Student: What is the target, and where is the site?

Tutor: It is a chorismate mutase from Bacillota. The site spans a helix, a strand and the stretch following that strand. Structures and effects on binding here all come from computation, not experiment.

Student: The target sequence is: MVIIAIRGATTCSANSKGSILEATTELLRAIITLNEVENTEIVSMLFTATPDITAAFPAQAARMIGLTDIPLMGAQELAVEGAPKLCIRVMLHTTQSKERSEVRHVYLNGTRVLRPDLVQKEARFEQD

The starting binder is: GRYDVKIDIDLDPNLTEKEVEAEIERISKAVKEAYKDDKNVDAVVLQFIYGDGYPPIVAMVNIR

Co-folded model of the target and the binder:
């Protein structure tokens, strides 16, 4: 059995429960739809949030869209100067039968300028 | 709604960044109009293919 990782990021409009959960839900739906992920194929999800996000756990969005019985963990993102504000990231691990080159990572809203995994210029790494 | 839909869209690789943003906005609006009466579609996930060596640009259009 092979485990494949899918990454995603987005920004929310404010440090509020509604904005955080809406943005995270949007990100998860995009990841699932683009990669055709089934609930039973998800092994785990790790969420990070920048320090300015304090009003909700982004991982709650997974339960809101019916991704239950899946191990979820949240962590605070590193407070690097110049990094995007109000930024939520997810690492999703799946048992899908795919090559790593077929995985579609997702960067929404304020993170759309990040193109880390498909950019041929390895010297430039934009992380928001 | 019953499901989300994905659509891949090729962008002219010669567009500037401003023109890319404008084109994404234009296409997103057209997609919303095209799907507004489809009761089965909750959202359309757009994957814009732009330029060699660049990852696709993703946008989500909520129908419902």
């Amino acid at each position: 059995m092979v485990i494949i990782a899918i990454r995603g990021a987005t920004t929310c409009s404010a440090n509020s429960k509604g904005s955080i959960l809406e943005a995270t839900t949007e990100l998860l739906r995009a990841i699932i739809t683009l990669n055709e992920v089934e609930n039973t194929e998800i092994v785990s999800m790790l969420f990070t949030a920048t320090p300015d996000i304090t009003a909700a756990f982004p991982a709650q969005a997974a339960r809101m869209i019916g991704l239950t019985d899946i191990p979820l963990m949240g962590a605070q993102e590193l407070a690097v100067e110049g990094a995007p504000k109000l930024c939520i990231r997810v690492m999703l691990h799946t048992t899908q039968s795919k090559e790593r080159s077929e995985v579609r990572h997702v960067y929404l809203n304020g993170t759309r300028v990040l193109r880390p995994d498909l950019v041929q210029k390895e010297a430039r790494f934009e992380q928001d | 709604g019953r499901y989300d839909v994905k659509i891949d869209i090729d962008l002219d690789p010669n567009l500037t960044e401003k023109e890319v943003e404008a084109e994404i906005e234009r296409i997103s609006k057209a997609v919303k109009e095209a799907y507004k009466d489809d009761k089965n579609v909750d959202a359309v996930v757009l994957q814009f293919i732009y330029g060699d060596g660049y990852p696709p640009i993703v946008a989500m259009v909520n129908i419902r």

The first step changes binder residues, as every step does: K6Q and I57Q. With no reliable starting pose, their contacts are unknown. Would predicted binding get stronger?

Tutor: No, it would weaken. The pose stays uncertain, so contacts offer no explanation.

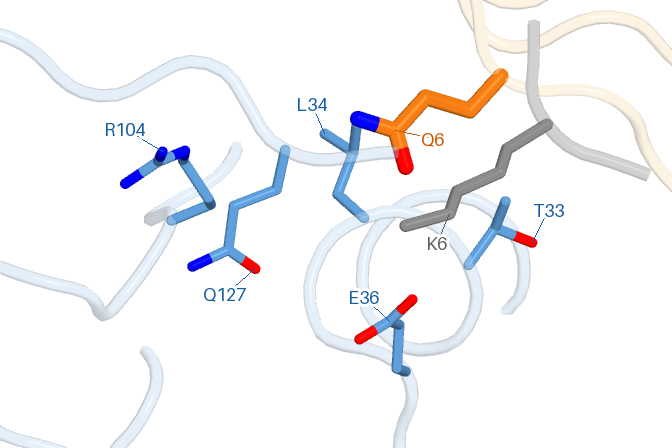
K6Q near target Thr33, Leu34 and Glu36, with the old side chain gray, the new one orange and target residues blue. Here and below, any dashes link polar atoms that lie close in one sampled model; a bond that most other predictions lack is treated as absent in the text.

Student: What would you anticipate from D42N and N62K, again with no known contacts?

Tutor: A predicted improvement, and this becomes the working design. A credible pose appears, with binder Asn42 grazing target Arg29 and Lys62 forming a salt bridge to target Glu22. That charge pairing may help, but neither change is tested alone.

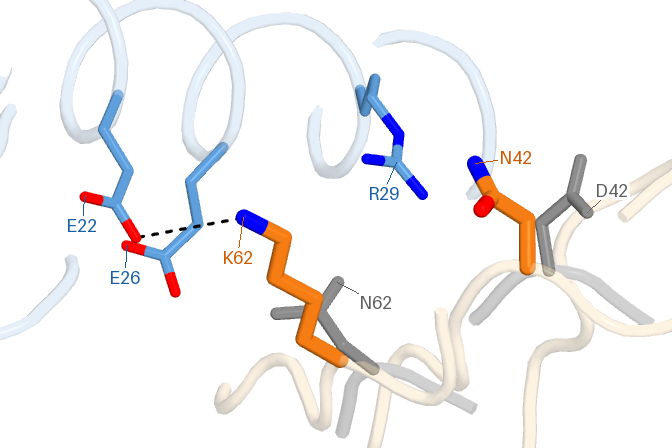
N62K and D42N with target Glu22, Glu26 and Arg29.

Student: Lys6 lies against target Leu34 and Glu36, forming a salt bridge with the latter; Val45 rests on target Ala30, Thr33 and Leu34. With K6L and V45I, is less affinity predicted?

Tutor: Yes, much less, and the pose becomes unreliable. Leucine cannot pair with a charge, and isoleucine may crowd the target helix; either could matter.

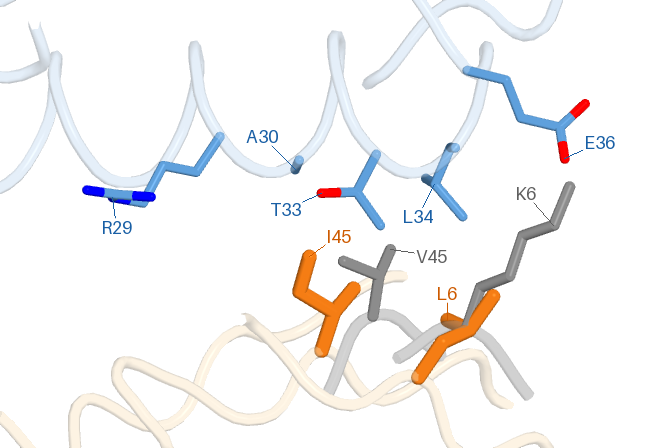
K6L and V45I with target Ala30, Thr33, Leu34 and Glu36.

Student: Gly51 has no lasting contact, and Met60 lies on target Glu26 and Arg29. Would G51I with M60F strengthen modelled binding?

Tutor: Yes, and both carry forward. The binder shifts, with Phe60 keeping the same partners and Ile51 still lacking any. A flat ring may suit those long side chains' carbon stems, though isoleucine could also stiffen its loop.

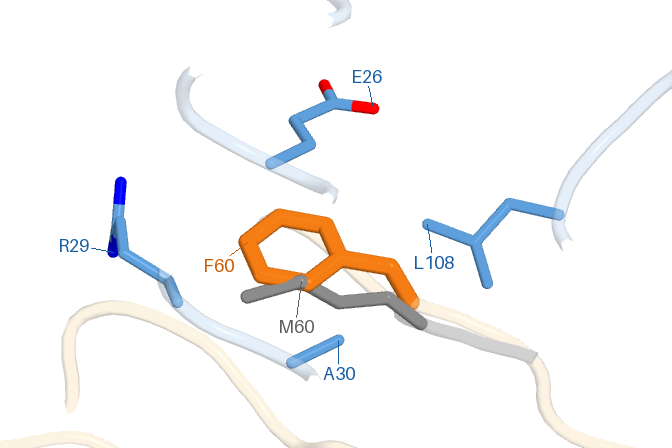
M60F with target Glu26, Arg29, Ala30 and Leu108.

Student: Pro56 only brushes target Arg115. What do you expect from P56Y?

Tutor: A steep predicted decline, with no dependable pose. Proline may shape this binder loop, or tyrosine may not fit.

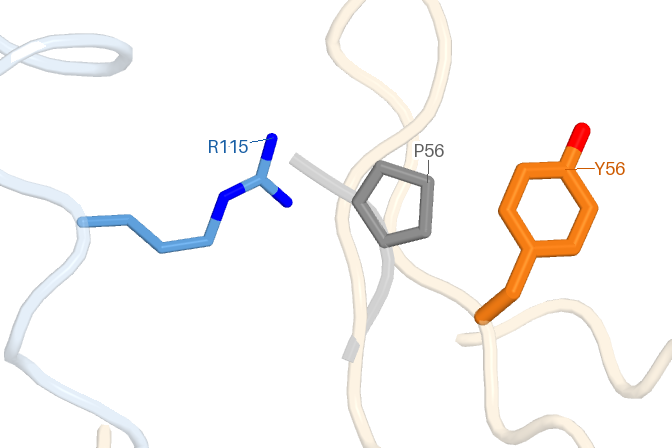
P56Y laid onto the earlier design's pose, beside target Arg115.

Student: Ile57 sits against target Arg112. Does I57V leave less predicted affinity?

Tutor: No, it holds more, and joins the working design. Val57 reaches target Arg112 and Leu114, and the pose shifts so binder Ile51 meets target Arg115 and Asp117. Removing one carbon seems to let the surfaces settle together.

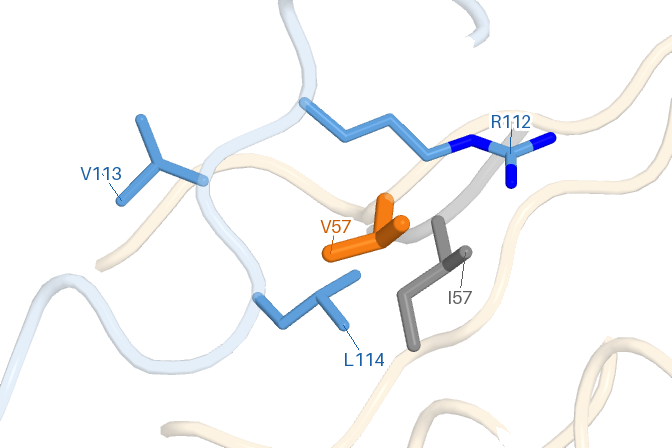
I57V with target Arg112, Val113 and Leu114.

Student: Thr16 skims target Arg115. Would T16Q make computed binding stronger?

Tutor: No, weaker. Gln16 finds no steady partner, the pose moves, and binder Glu17 and Val20 leave target Leu114. Threonine may help position the binder helix that follows it.

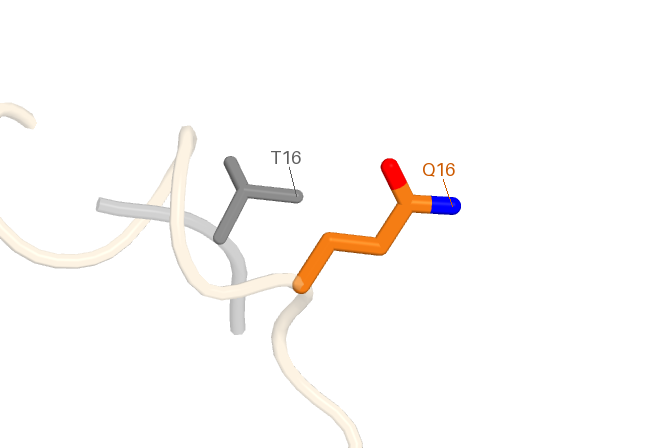
T16Q, with the old binder laid onto the new pose and no target residue close enough to draw.

Student: What about T16V with V57A, replacing that light Arg115 contact and Val57's hold on target Arg112 and Leu114?

Tutor: A decline is predicted. Val16 makes no lasting contact, Ala57 only grazes Arg112, and binder Glu17 and Val20 again lose Leu114. Alanine may be too small, although the threonine change could also be responsible.

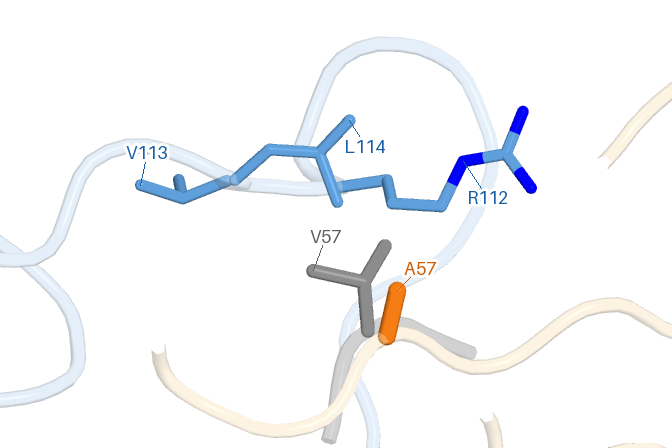
V57A with target Arg112, Val113 and Leu114.

Student: Val45 covers target Ala30, Thr33 and Leu34. Tyr54 lies on target Pro116, Asp117 and Gln120, hydrogen bonding to the last. Do V45F and Y54R lower expected affinity?

Tutor: Yes, greatly, leaving no trustworthy pose. Phenylalanine may overfill the space against the helix, while arginine gives up a ring suited to proline.

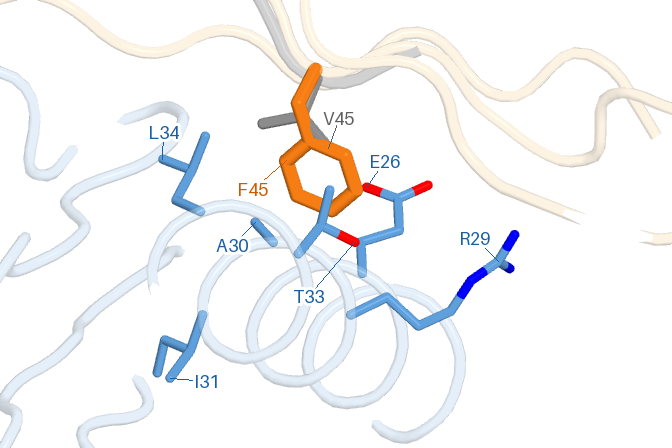
V45F laid onto the earlier design's pose, with target Ala30, Thr33 and Leu34.

Student: Thr16 brushes target Arg115, and Glu21 rests on target Leu114. Would T16L and E21F strengthen predicted binding?

Tutor: No, it would weaken. Phe21 spreads across target Arg112, Val113 and Leu114, but Leu16 has no steady partner, and binder Ile51 and Tyr54 lose contacts around target Arg115 to Asp117. The added packing apparently fails to compensate.

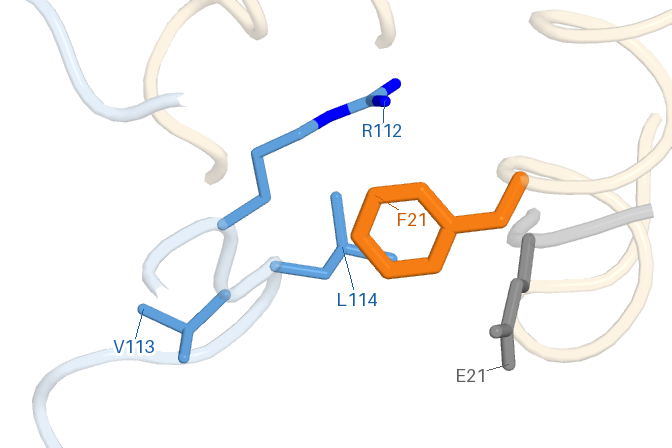
E21F with target Arg112, Val113 and Leu114.

Student: Lys6 touches target Leu34 and pairs with Glu36, while Val9's position, currently isoleucine, has no steady contact. What would you anticipate from K6P and I9V?

Tutor: A predicted improvement, so both are kept. Pro6 settles on target Thr33, and Val9 has no partner. The salt bridge is evidently dispensable here; proline's compact ring may suit the helix, or valine may adjust the binder's fold.

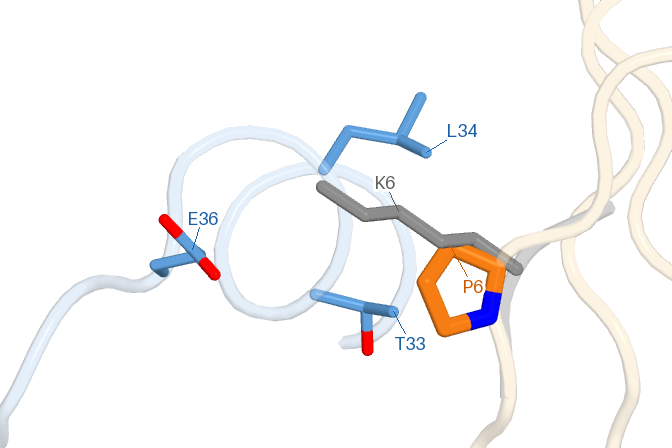
K6P with target Thr33, Leu34 and Glu36.

Student: Pro13 grazes target Arg115, and Val20 meets target Leu114. Do P13D and V20I leave less modelled affinity?

Tutor: No, about the same, and the working design stays. Ile20 and binder Glu17 add contact with Arg115, but Asp13 only skims it, so the opposite charges seem to gain little.

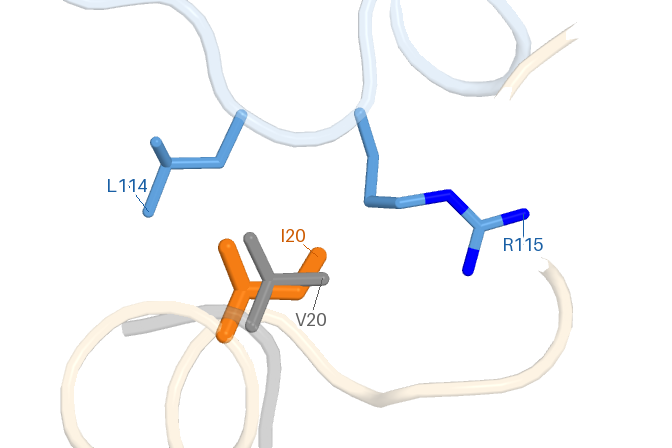
V20I with target Leu114 and Arg115.

Student: Thr16 lightly touches target Arg115; Phe60 covers target Glu26 and Arg29. Would T16R with F60W strengthen computed binding?

Tutor: No, it would weaken sharply, and the pose turns uncertain. Arg16 could repel Arg115, or tryptophan could be too bulky.

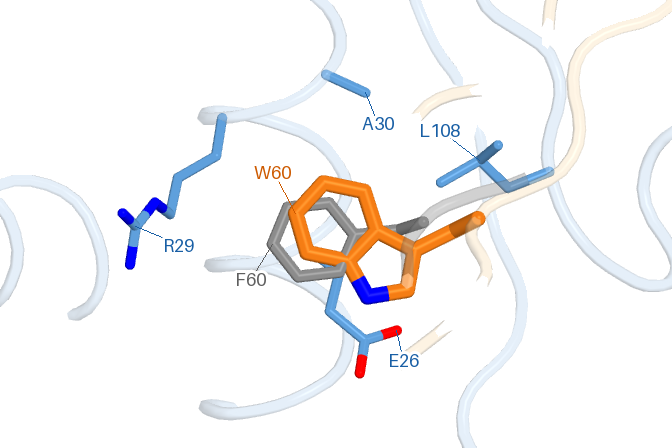
F60W with target Glu26, Arg29, Ala30 and Leu108.

Student: What do you expect from V57L and F60L, given Val57 on target Arg112 and Leu114, and Phe60 on Glu26 and Arg29?

Tutor: A large predicted decline. Both leucines keep those partners, and Leu60 adds target Ala30. However, hydrogen bonds from binder Leu15 to target Arg115 and binder Tyr50 to target Leu114 disappear, suggesting the new shapes disturb the fit along that loop.

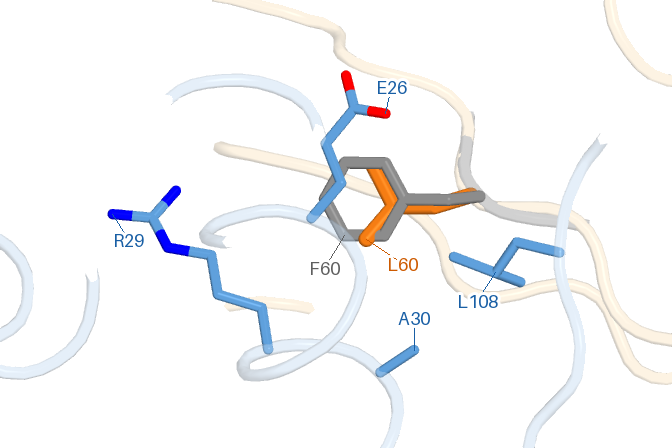
F60L with target Glu26, Arg29, Ala30 and Leu108.

Student: Val5 just reaches target Thr33, and Tyr50 hydrogen bonds to target Leu114's backbone. Do V5A and Y50F reduce predicted affinity?

Tutor: Yes, by a lot, and no reliable pose remains. Phenylalanine lacks the hydroxyl that presumably makes this bond, though alanine might also loosen the binder's fold.

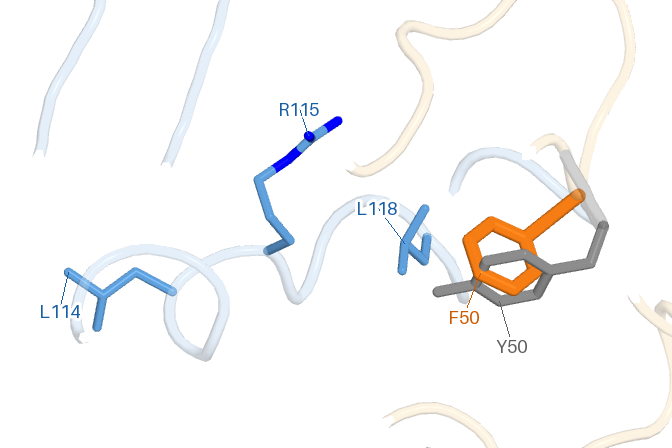
Y50F with target Leu114, Arg115 and Leu118.

Student: Tyr54 rests on target Pro116 and Asp117; Ala59 brushes target Leu108 and Arg112. Would Y54F and A59V strengthen modelled binding?

Tutor: No, it would weaken. Both keep their partners, but binder Val58 loses its backbone hydrogen bond to Arg112. The bulkier valine next door may nudge that strand away, though the missing hydroxyl could count too.

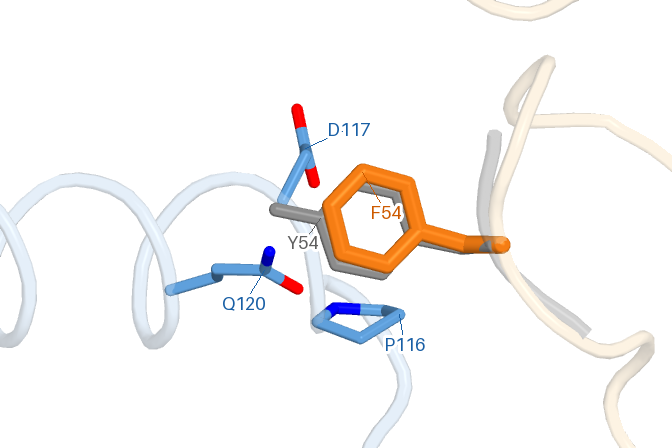
Y54F with target Pro116, Asp117 and Gln120.

Student: Ala43 grazes target Arg29, and Phe60 lies on Glu26 and Arg29. What would you anticipate from A43L with F60I?

Tutor: A large predicted decline. Leu43 now covers Glu26 and Arg29, Ile60 touches Glu26 and target Leu108, and binder Val57 leaves target Arg112. The two side chains may substitute poorly for the ring.

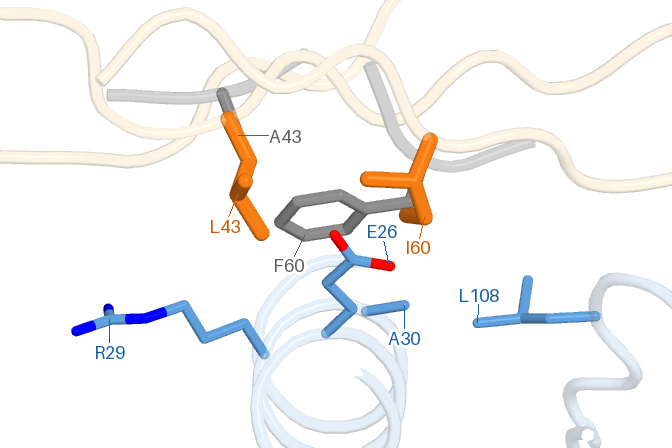
F60I and A43L with target Glu26, Arg29, Ala30 and Leu108.

Student: Which design comes out best?

Tutor: The one carrying K6P, I9V, D42N, G51I, I57V, M60F and N62K. It has a confident pose and far better predicted binding than the start.

Its sequence is: GRYDVPIDVDLDPNLTEKEVEAEIERISKAVKEAYKDDKNVNAVVLQFIYIDGYPPVVAFVKIR

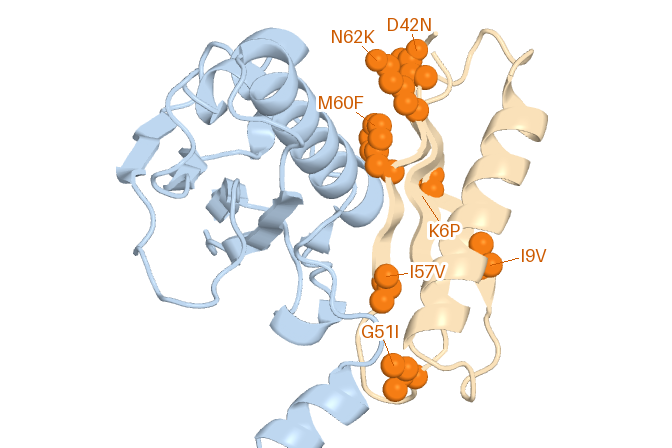
The final complex, with the target pale blue, the binder pale orange and side chains that differ from the start as orange spheres.

Student: So what does this target want?

Tutor: Along the target helix, the predictions favor compact nonpolar binder residues, Val45 against Ala30, Thr33 and Leu34 and Pro6 against Thr33. They also favor Phe60's ring over target Glu26 and Arg29, with binder Asp4 pairing with Arg29.

From target Arg112 to Asp117, they favor close packing by binder Val57, Glu17, Val20, Ile51 and Tyr54. Hydrogen bonds accompany it: binder Tyr50 to target Leu114's backbone, and backbone bonds from binder Leu15 to target Arg115 and binder Val58 to target Arg112.

They argue against replacing binder Thr16 or putting tyrosine in place of Pro56. More tentatively, since those changes come in pairs, they discourage enlarging Val45, resizing Val57, replacing Phe60 or removing Tyr50's hydroxyl.